# Fitting a nanobody to a peptidase M4 domain-containing protein

How can a binder cover nonpolar surface without stranding the polar groups beside it? That is the problem at this site on a peptidase M4 domain-containing protein from Bacillota, where tyrosine, proline and aliphatic side chains lie among arginines, a glutamine and an aspartate.

Target sequence, possibly a single domain of the protein: MLRYYYNTWDYWINYRIDIETAIRIALRQVPGRVIKAELDTENGLLVYEVKILTDYGVYEVKINADTGRIIEIDRD

Starting nanobody: QVQLVESGGGLVQAGGSLRLSCAASGSVTISLMAGWYRQAPGKQRELVAAIVSDASPNYADSVKGRFTLSRDNAKNTVYLQMNSLKPEDTAVYYCNVYWGDSYWGQGTQVTVSS

Structure prediction before any mutation:
């Protein structure tokens, strides 16, 4: 099965962002120091959860892993 | 030229209310991270209230239920509504904004008399 991608063996999955991209998205909205980042499933969505330490406390940024859109930002 | 202009402080009797404003000008916006600190004589500066991006405002335990933080992005201004004021709320209140760097107001005095 042919795949068109940025390496020789993959296809179509390029709409899923990687964890490094999720961290960059999170840091643009919540400047600070990343202390944890993980991929999880919430309400049927694949979600990156990025925890950032700031002077105002620890915040968690949830990012849709398929679109890169921020779902929510909450104090941890 | 970045400027944070604080206003709304003053002298008030216990149980009264004050509304602090912090208007940011120049290239700084309050949309990412903004908050209020206070420092009473002889004490360390403490965080009173903060708003980060779209998260709900966060408050120090000593002011929860009495203080409300809000912002108006169109006016580039953050507000601290202080109700049911107590003498222990007496302090210099400082606005803080993060936008590529940390910016501070010069402080506004709040004095709550018995």

Residues are numbered sequentially along each chain, with no antibody numbering scheme. Every structure and outcome here is a model's prediction, untested by experiment. Each trial alters the template, meaning the best design so far, and is compared with it.

## Trial 1: T29S

Problem: What does removing a methyl group from the binder's CDR1 do?

Solution: T29S ranks better and becomes the template. Neither threonine nor serine makes lasting contact with the target here, so the contacts do not explain the gain.

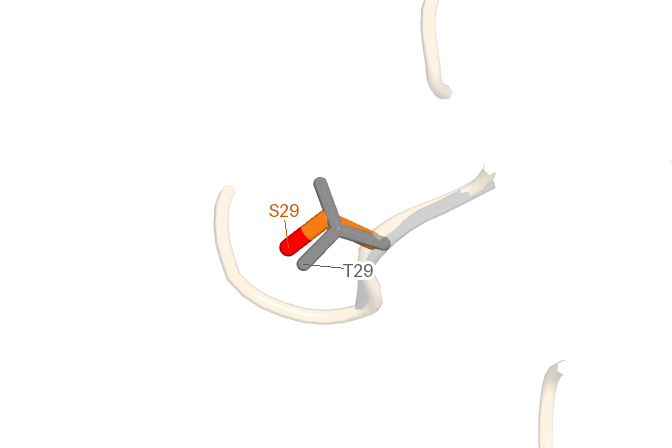
T29S, with no target residue close enough to draw; close-ups show old side chains in gray, new ones in orange and target residues in blue. In every panel, a dashed line is a polar contact in that particular model; the text follows the consensus of the predictions, so the two can differ.

## Trial 2: G35E

Problem: Can glutamate replace the binder's glycine at the end of CDR1?

Solution: G35E is computed to be strongly unfavorable and is dropped. Binder Gly35 makes a backbone hydrogen bond to target Tyr56, whereas the variant has no reliable docking position. A charged side chain probably crowds the space the tyrosine needs.

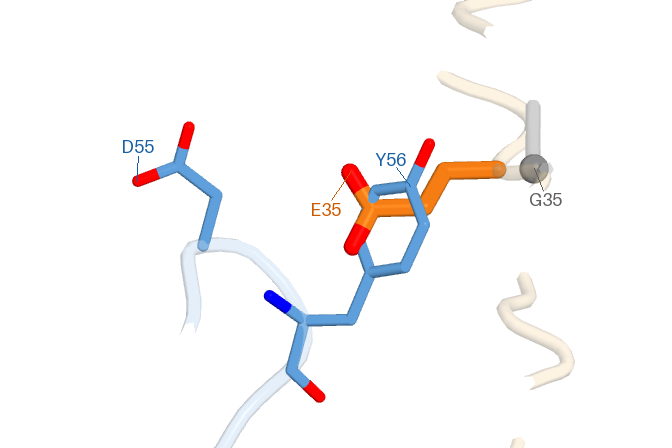
G35E laid onto the earlier design's pose, with target Asp55 and Tyr56.

## Trial 3: M33V/A34M/Y98W

Problem: How do two CDR1 changes combine with a larger ring in CDR3?

Solution: M33V/A34M/Y98W is far inferior by the score, so the template stays. There, binder Met33 rests against target Pro31, Thr54 and Tyr56, while binder Ala34 grazes that tyrosine. Binder Tyr98 hydrogen-bonds to target Asp55 and lies against it and Tyr56.

The variant cannot be placed with confidence. Valine lacks methionine's reach and tryptophan lacks tyrosine's hydroxyl, but no single change can be blamed.

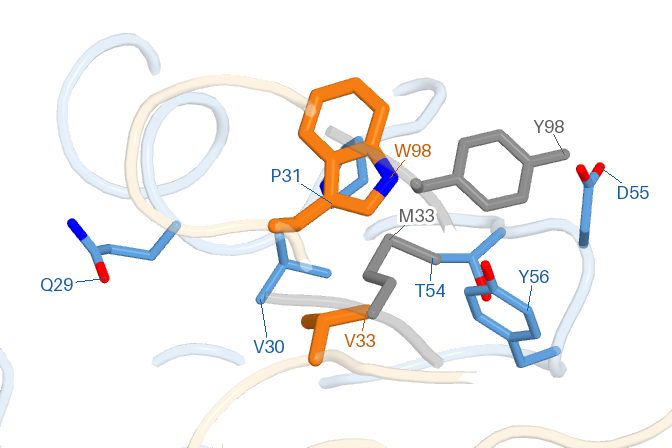
M33V and Y98W, with target Gln29, Val30, Pro31, Thr54, Asp55 and Tyr56.

## Trial 4: I51Y/V52F/D54V

Problem: What follows from making the binder's CDR2 more aromatic and less charged?

Solution: I51Y/V52F/D54V is predicted to bind much more weakly and is set aside. Binder Val52 normally nestles against target Val30, Tyr56 and Tyr59, while binder Ile51 and Asp54 only skim target Tyr56 and Ile73, respectively. No dependable complex emerges for the variant. Two new rings may be too bulky, though this trial cannot separate the three changes.

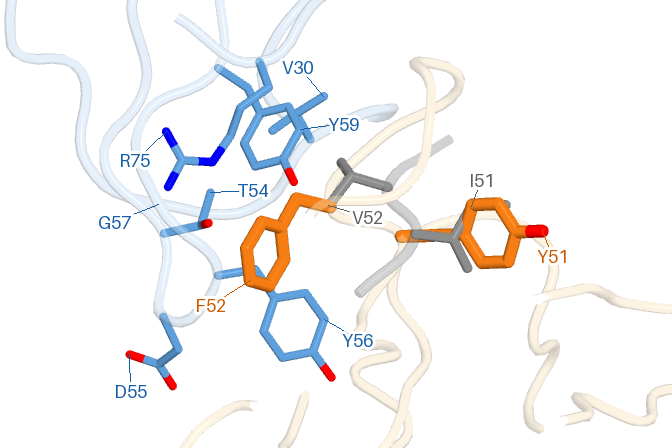
V52F and I51Y laid onto the earlier design's pose, with target Val30, Thr54, Asp55, Tyr56, Gly57, Tyr59 and Arg75.

## Trial 5: A34Q

Problem: How does a longer, polar side chain fare at binder position 34 in CDR1?

Solution: A34Q is predicted to strengthen binding, and it joins Ser29 in the template. Glutamine, like alanine, only brushes target Tyr56, so the interface offers no evident reason.

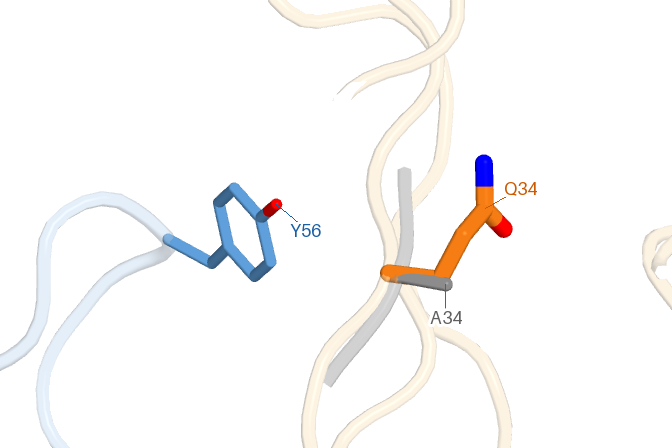
A34Q, with target Tyr56.

## Trial 6: L32Y/M33L/S102K

Problem: What happens when CDR1 gains a ring and a branched side chain while CDR3 gains a positive charge?

Solution: L32Y/M33L/S102K ranks far worse and is not kept. Binder Tyr32 preserves leucine's contact with target Gln29 and adds hydrogen bonds to the backbone of target Arg28 and Gln29. Binder Lys102 forms a salt bridge with target Asp55, where serine had no steady partner, and binder Asn58 gains a hydrogen bond to target Arg75.

However, binder Leu33 reaches only target Pro31, giving up methionine's contacts with Thr54 and Tyr56. That loss may outweigh the new polar bonds, which must compete with water, but the changes are not isolated.

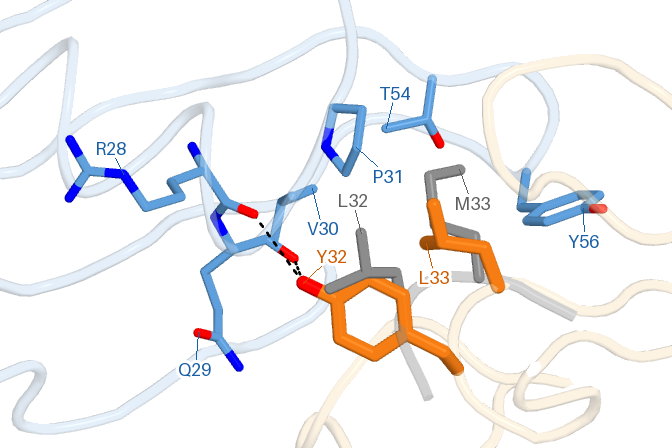
L32Y and M33L, with target Arg28, Gln29, Val30, Pro31, Thr54 and Tyr56.

## Trial 7: N58K

Problem: Does lysine suit binder position 58 in CDR2?

Solution: N58K is predicted to weaken binding sharply, leaving the template as it is. Binder Asn58 lies against target Arg75, and with lysine the binding position becomes uncertain. Repulsion between two positive charges is a plausible cause.

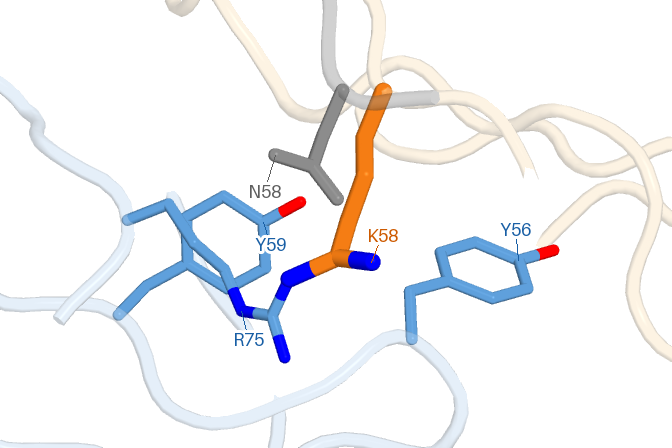
N58K, with target Tyr56, Tyr59 and Arg75.

## Trial 8: L32I/A50L/A55V

Problem: What comes of reshaping three aliphatic side chains across CDR1 and CDR2?

Solution: L32I/A50L/A55V is computed to be highly unfavorable and is discarded. In the template, binder Leu32 meets target Gln29, binder Ala50 meets target Tyr56, and binder Ala55 meets target Tyr59 and Ile73. The variant finds no convincing fit. The alanines may occupy spaces too tight for branched replacements, although the CDR1 change could also contribute.

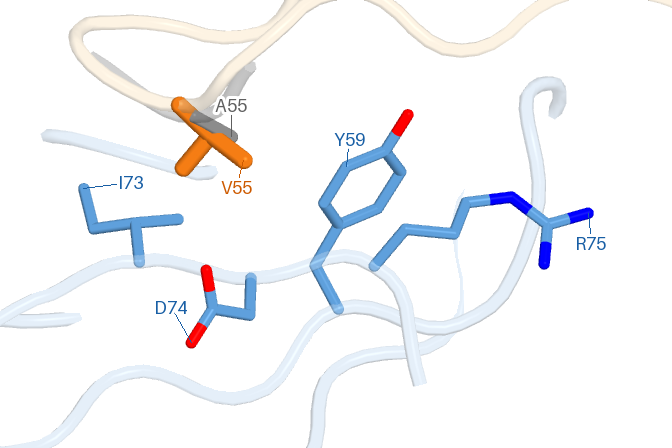
A55V laid onto the earlier design's pose, with target Tyr59, Ile73, Asp74 and Arg75.

## Trial 9: M33Y

Problem: Can tyrosine stand in for the binder's CDR1 methionine?

Solution: M33Y ranks much worse, so Met33 stays. Its contacts with target Pro31, Thr54 and Tyr56 give way to an unreliable model of the complex. Valine and leucine also appear here in poorly ranked combinations, suggesting that a long, flexible, unbranched chain fits this surface best.

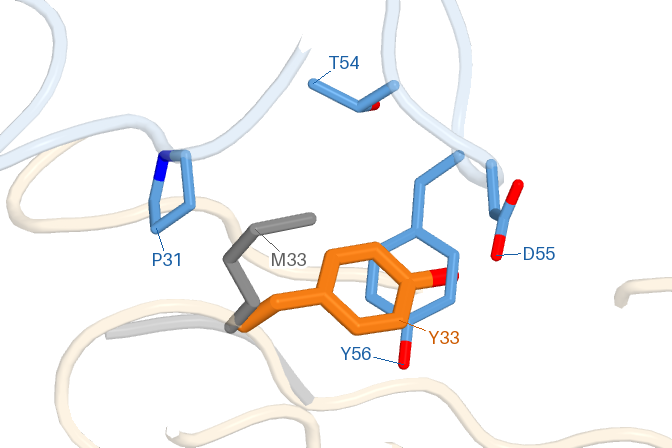
M33Y laid onto the earlier design's pose, with target Pro31, Thr54, Asp55 and Tyr56.

## Trial 10: D54Y

Problem: What does trading an acid for a ring at binder position 54 in CDR2 do?

Solution: D54Y leaves predicted binding about the same and is not adopted. Aspartate hardly reaches target Ile73, whereas tyrosine leans on both Ile73 and Gln29. There is apparently room for a ring, but added contact alone does not improve the ranking.

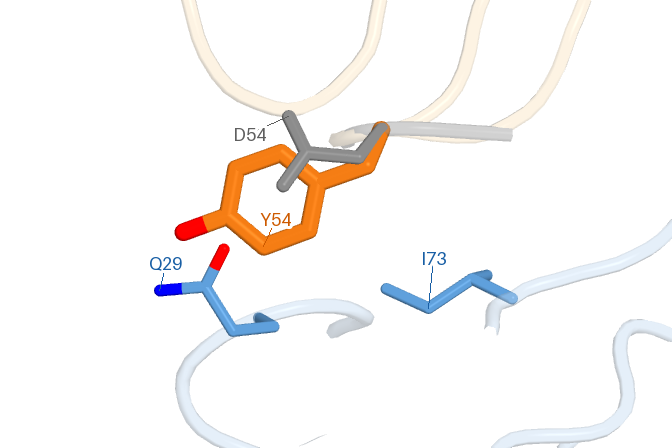
D54Y, with target Gln29 and Ile73.

## Trial 11: S53Y/D54K/Y98I

Problem: How does the binder respond to tyrosine and lysine in CDR2 with isoleucine in CDR3?

Solution: S53Y/D54K/Y98I is markedly inferior by the score and goes no further. Binder Tyr53 touches target Gln29 but loses serine's hydrogen bond to it. Binder Lys54 sits more fully against target Ile73 than aspartate does. Binder Ile98 contacts target Asp55 and Tyr56, whereas Tyr98 in this template lies on target Pro31.

Binder Val52 also loses touch with target Tyr56. Either that shift or the missing hydrogen bond could matter, and the causes remain entangled.

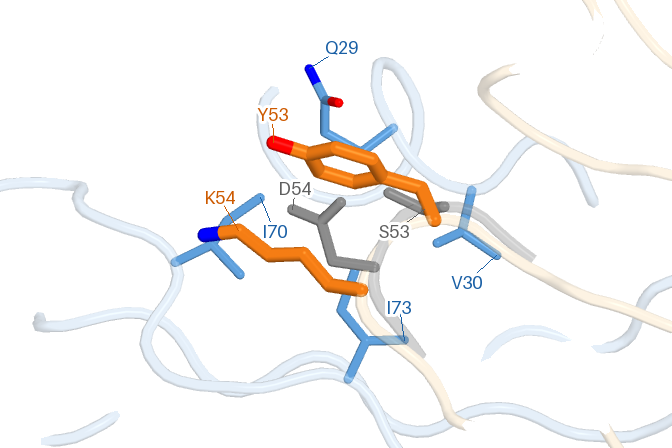
S53Y and D54K, with target Gln29, Val30, Ile70 and Ile73.

## Trial 12: V52F

Problem: What does phenylalanine at binder position 52 in CDR2 do on its own?

Solution: V52F is predicted to bind far more weakly, and valine is retained. The snug contact with target Val30, Tyr56 and Tyr59 is replaced by no credible docking at all, probably because the ring is too large. This change could by itself account for trial 4.

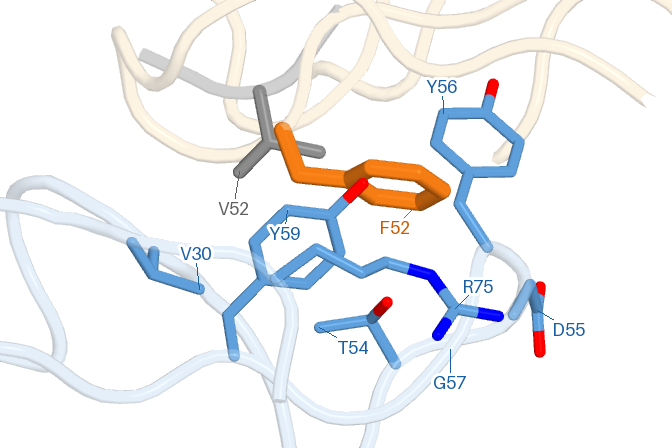
V52F laid onto the earlier design's pose, with target Val30, Thr54, Asp55, Tyr56, Gly57, Tyr59 and Arg75.

## Trial 13: D54I/N58F/Y98R

Problem: How do two nonpolar residues in CDR2 combine with an arginine in CDR3?

Solution: D54I/N58F/Y98R is superior by the score, and all three changes enter the template. Binder Ile54 settles against target Ile73, which aspartate only grazed. Binder Phe58 keeps asparagine's contact with target Arg75, offering a ring that could attract the positive charge lysine would repel. Binder Arg98 trades tyrosine's contact with target Pro31 for a salt bridge with target Asp55. Each pairing makes chemical sense, but the credit belongs to the set.

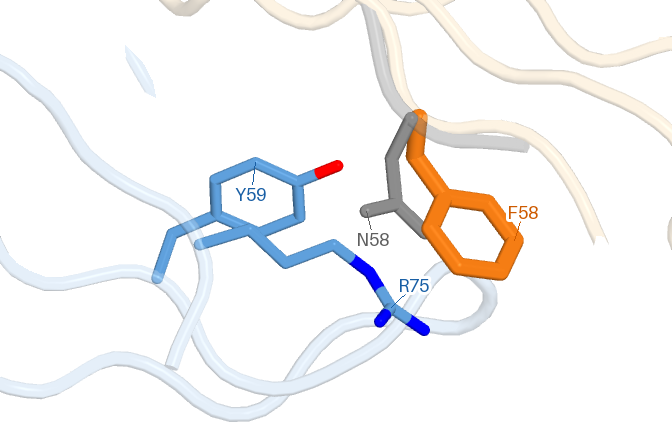
N58F, with target Tyr59 and Arg75.

## Trial 14: I30V

Problem: Does shortening the binder's Ile30 in CDR1 matter?

Solution: I30V ranks about level with the template, which keeps isoleucine. Neither side chain engages the target steadily, consistent with the lack of effect.

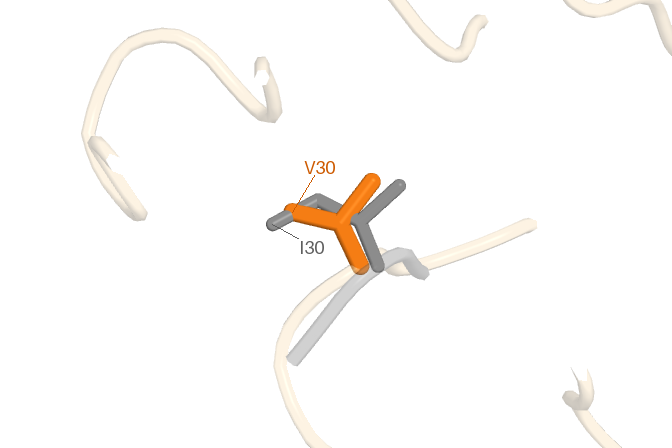
I30V, with no target residue close enough to draw.

## Trial 15: S56R

Problem: What does arginine do at binder position 56 in CDR2?

Solution: S56R is computed to be roughly neutral and is not carried forward. Serine skims target Ile73, and arginine skims both Ile73 and Asp74 without forming a salt bridge. Binder Leu32 loses contact with target Pro31, at no clear net cost.

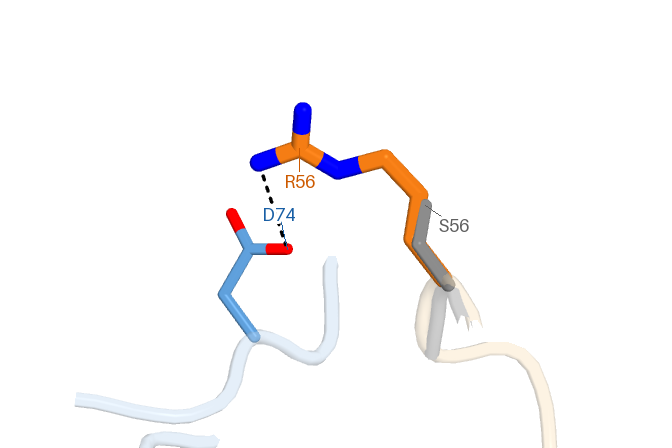
S56R, with target Asp74.

## Trial 16: D101E

Problem: Does lengthening an acidic side chain in CDR3 make a difference?

Solution: With D101E the ranking is essentially unchanged, as is the template. Neither acid has a lasting partner on the target. Binder Leu32 again slips off target Pro31, suggesting that this contact is dispensable.

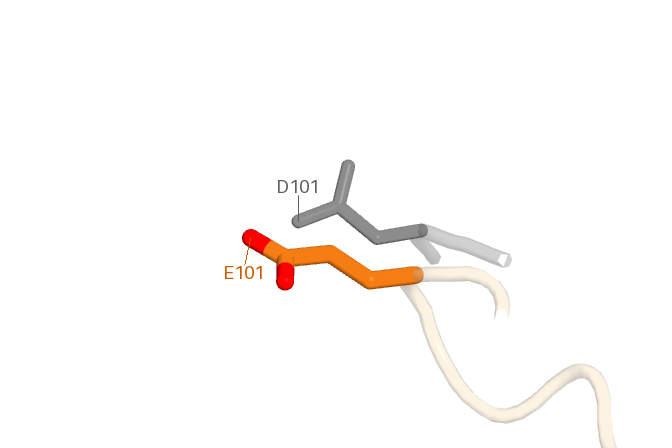
D101E, with no target residue close enough to draw.

## Trial 17: Q34A

Problem: What happens if binder position 34 returns to alanine?

Solution: Q34A is predicted to bind about as tightly as the template, so glutamine remains. Both residues make only glancing contact with target Tyr56, and glutamine's earlier advantage is not evident in this background. The salt bridge from binder Arg98 to target Asp55 also disappears, which cautions against crediting it for trial 13.

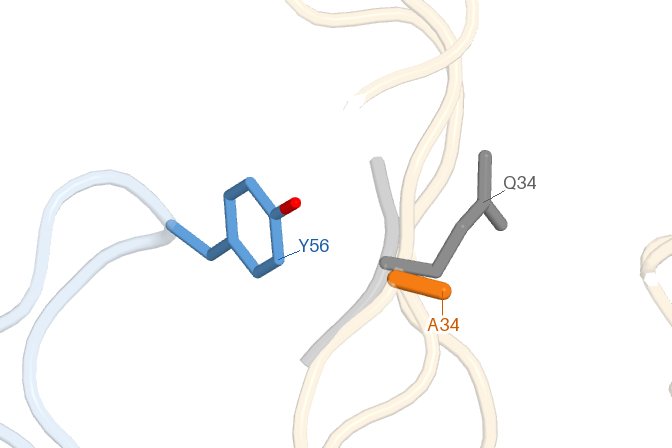
Q34A, with target Tyr56.

## What the target wants from a binder

The best design is the template from trial 13, carrying T29S/A34Q/D54I/N58F/Y98R. It ranks far better than the start, and its interface is predicted with confidence.

Final nanobody: QVQLVESGGGLVQAGGSLRLSCAASGSVSISLMQGWYRQAPGKQRELVAAIVSIASPFYADSVKGRFTLSRDNAKNTVYLQMNSLKPEDTAVYYCNVRWGDSYWGQGTQVTVSS

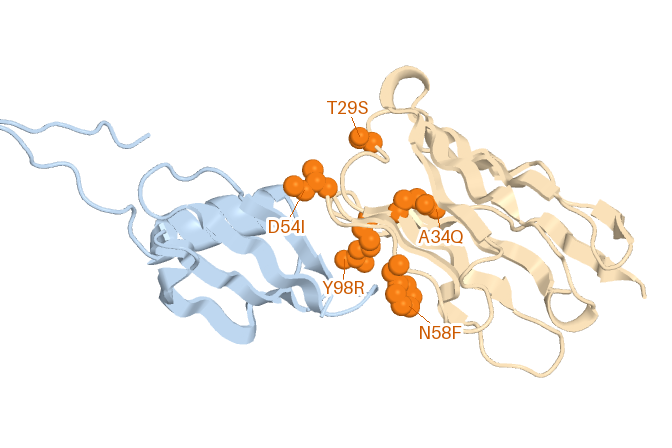
The final complex, with the target in pale blue, the binder in pale orange and side chains that differ from the start as orange spheres.

The predictions favor a close fit around target Tyr56. Binder Met33, Ala50, Asn96 and the framework residues Tyr37 and Leu47 surround it, with hydrogen bonds from binder Gly35 and Asn96. Binder position 35 appears to need glycine's small size, 33 a flexible nonpolar chain, and 52 a compact one against target Val30 and Tyr59.

Farther out, the favored design places binder Leu32 against target Gln29 and Pro31, a small hydrogen-bonding Ser53 by target Gln29, and a small Ala55 against target Tyr59 and Ile73. Supported only as a group are a nonpolar binder residue 54 beside target Ile73, an aromatic 58 against target Arg75, and a positive 98 near target Asp55.

The predictions argue against glutamate at binder position 35, rings at 33 or 52, and lysine facing target Arg75. They also discourage sacrificing the fit around target Tyr56 for extra contacts elsewhere.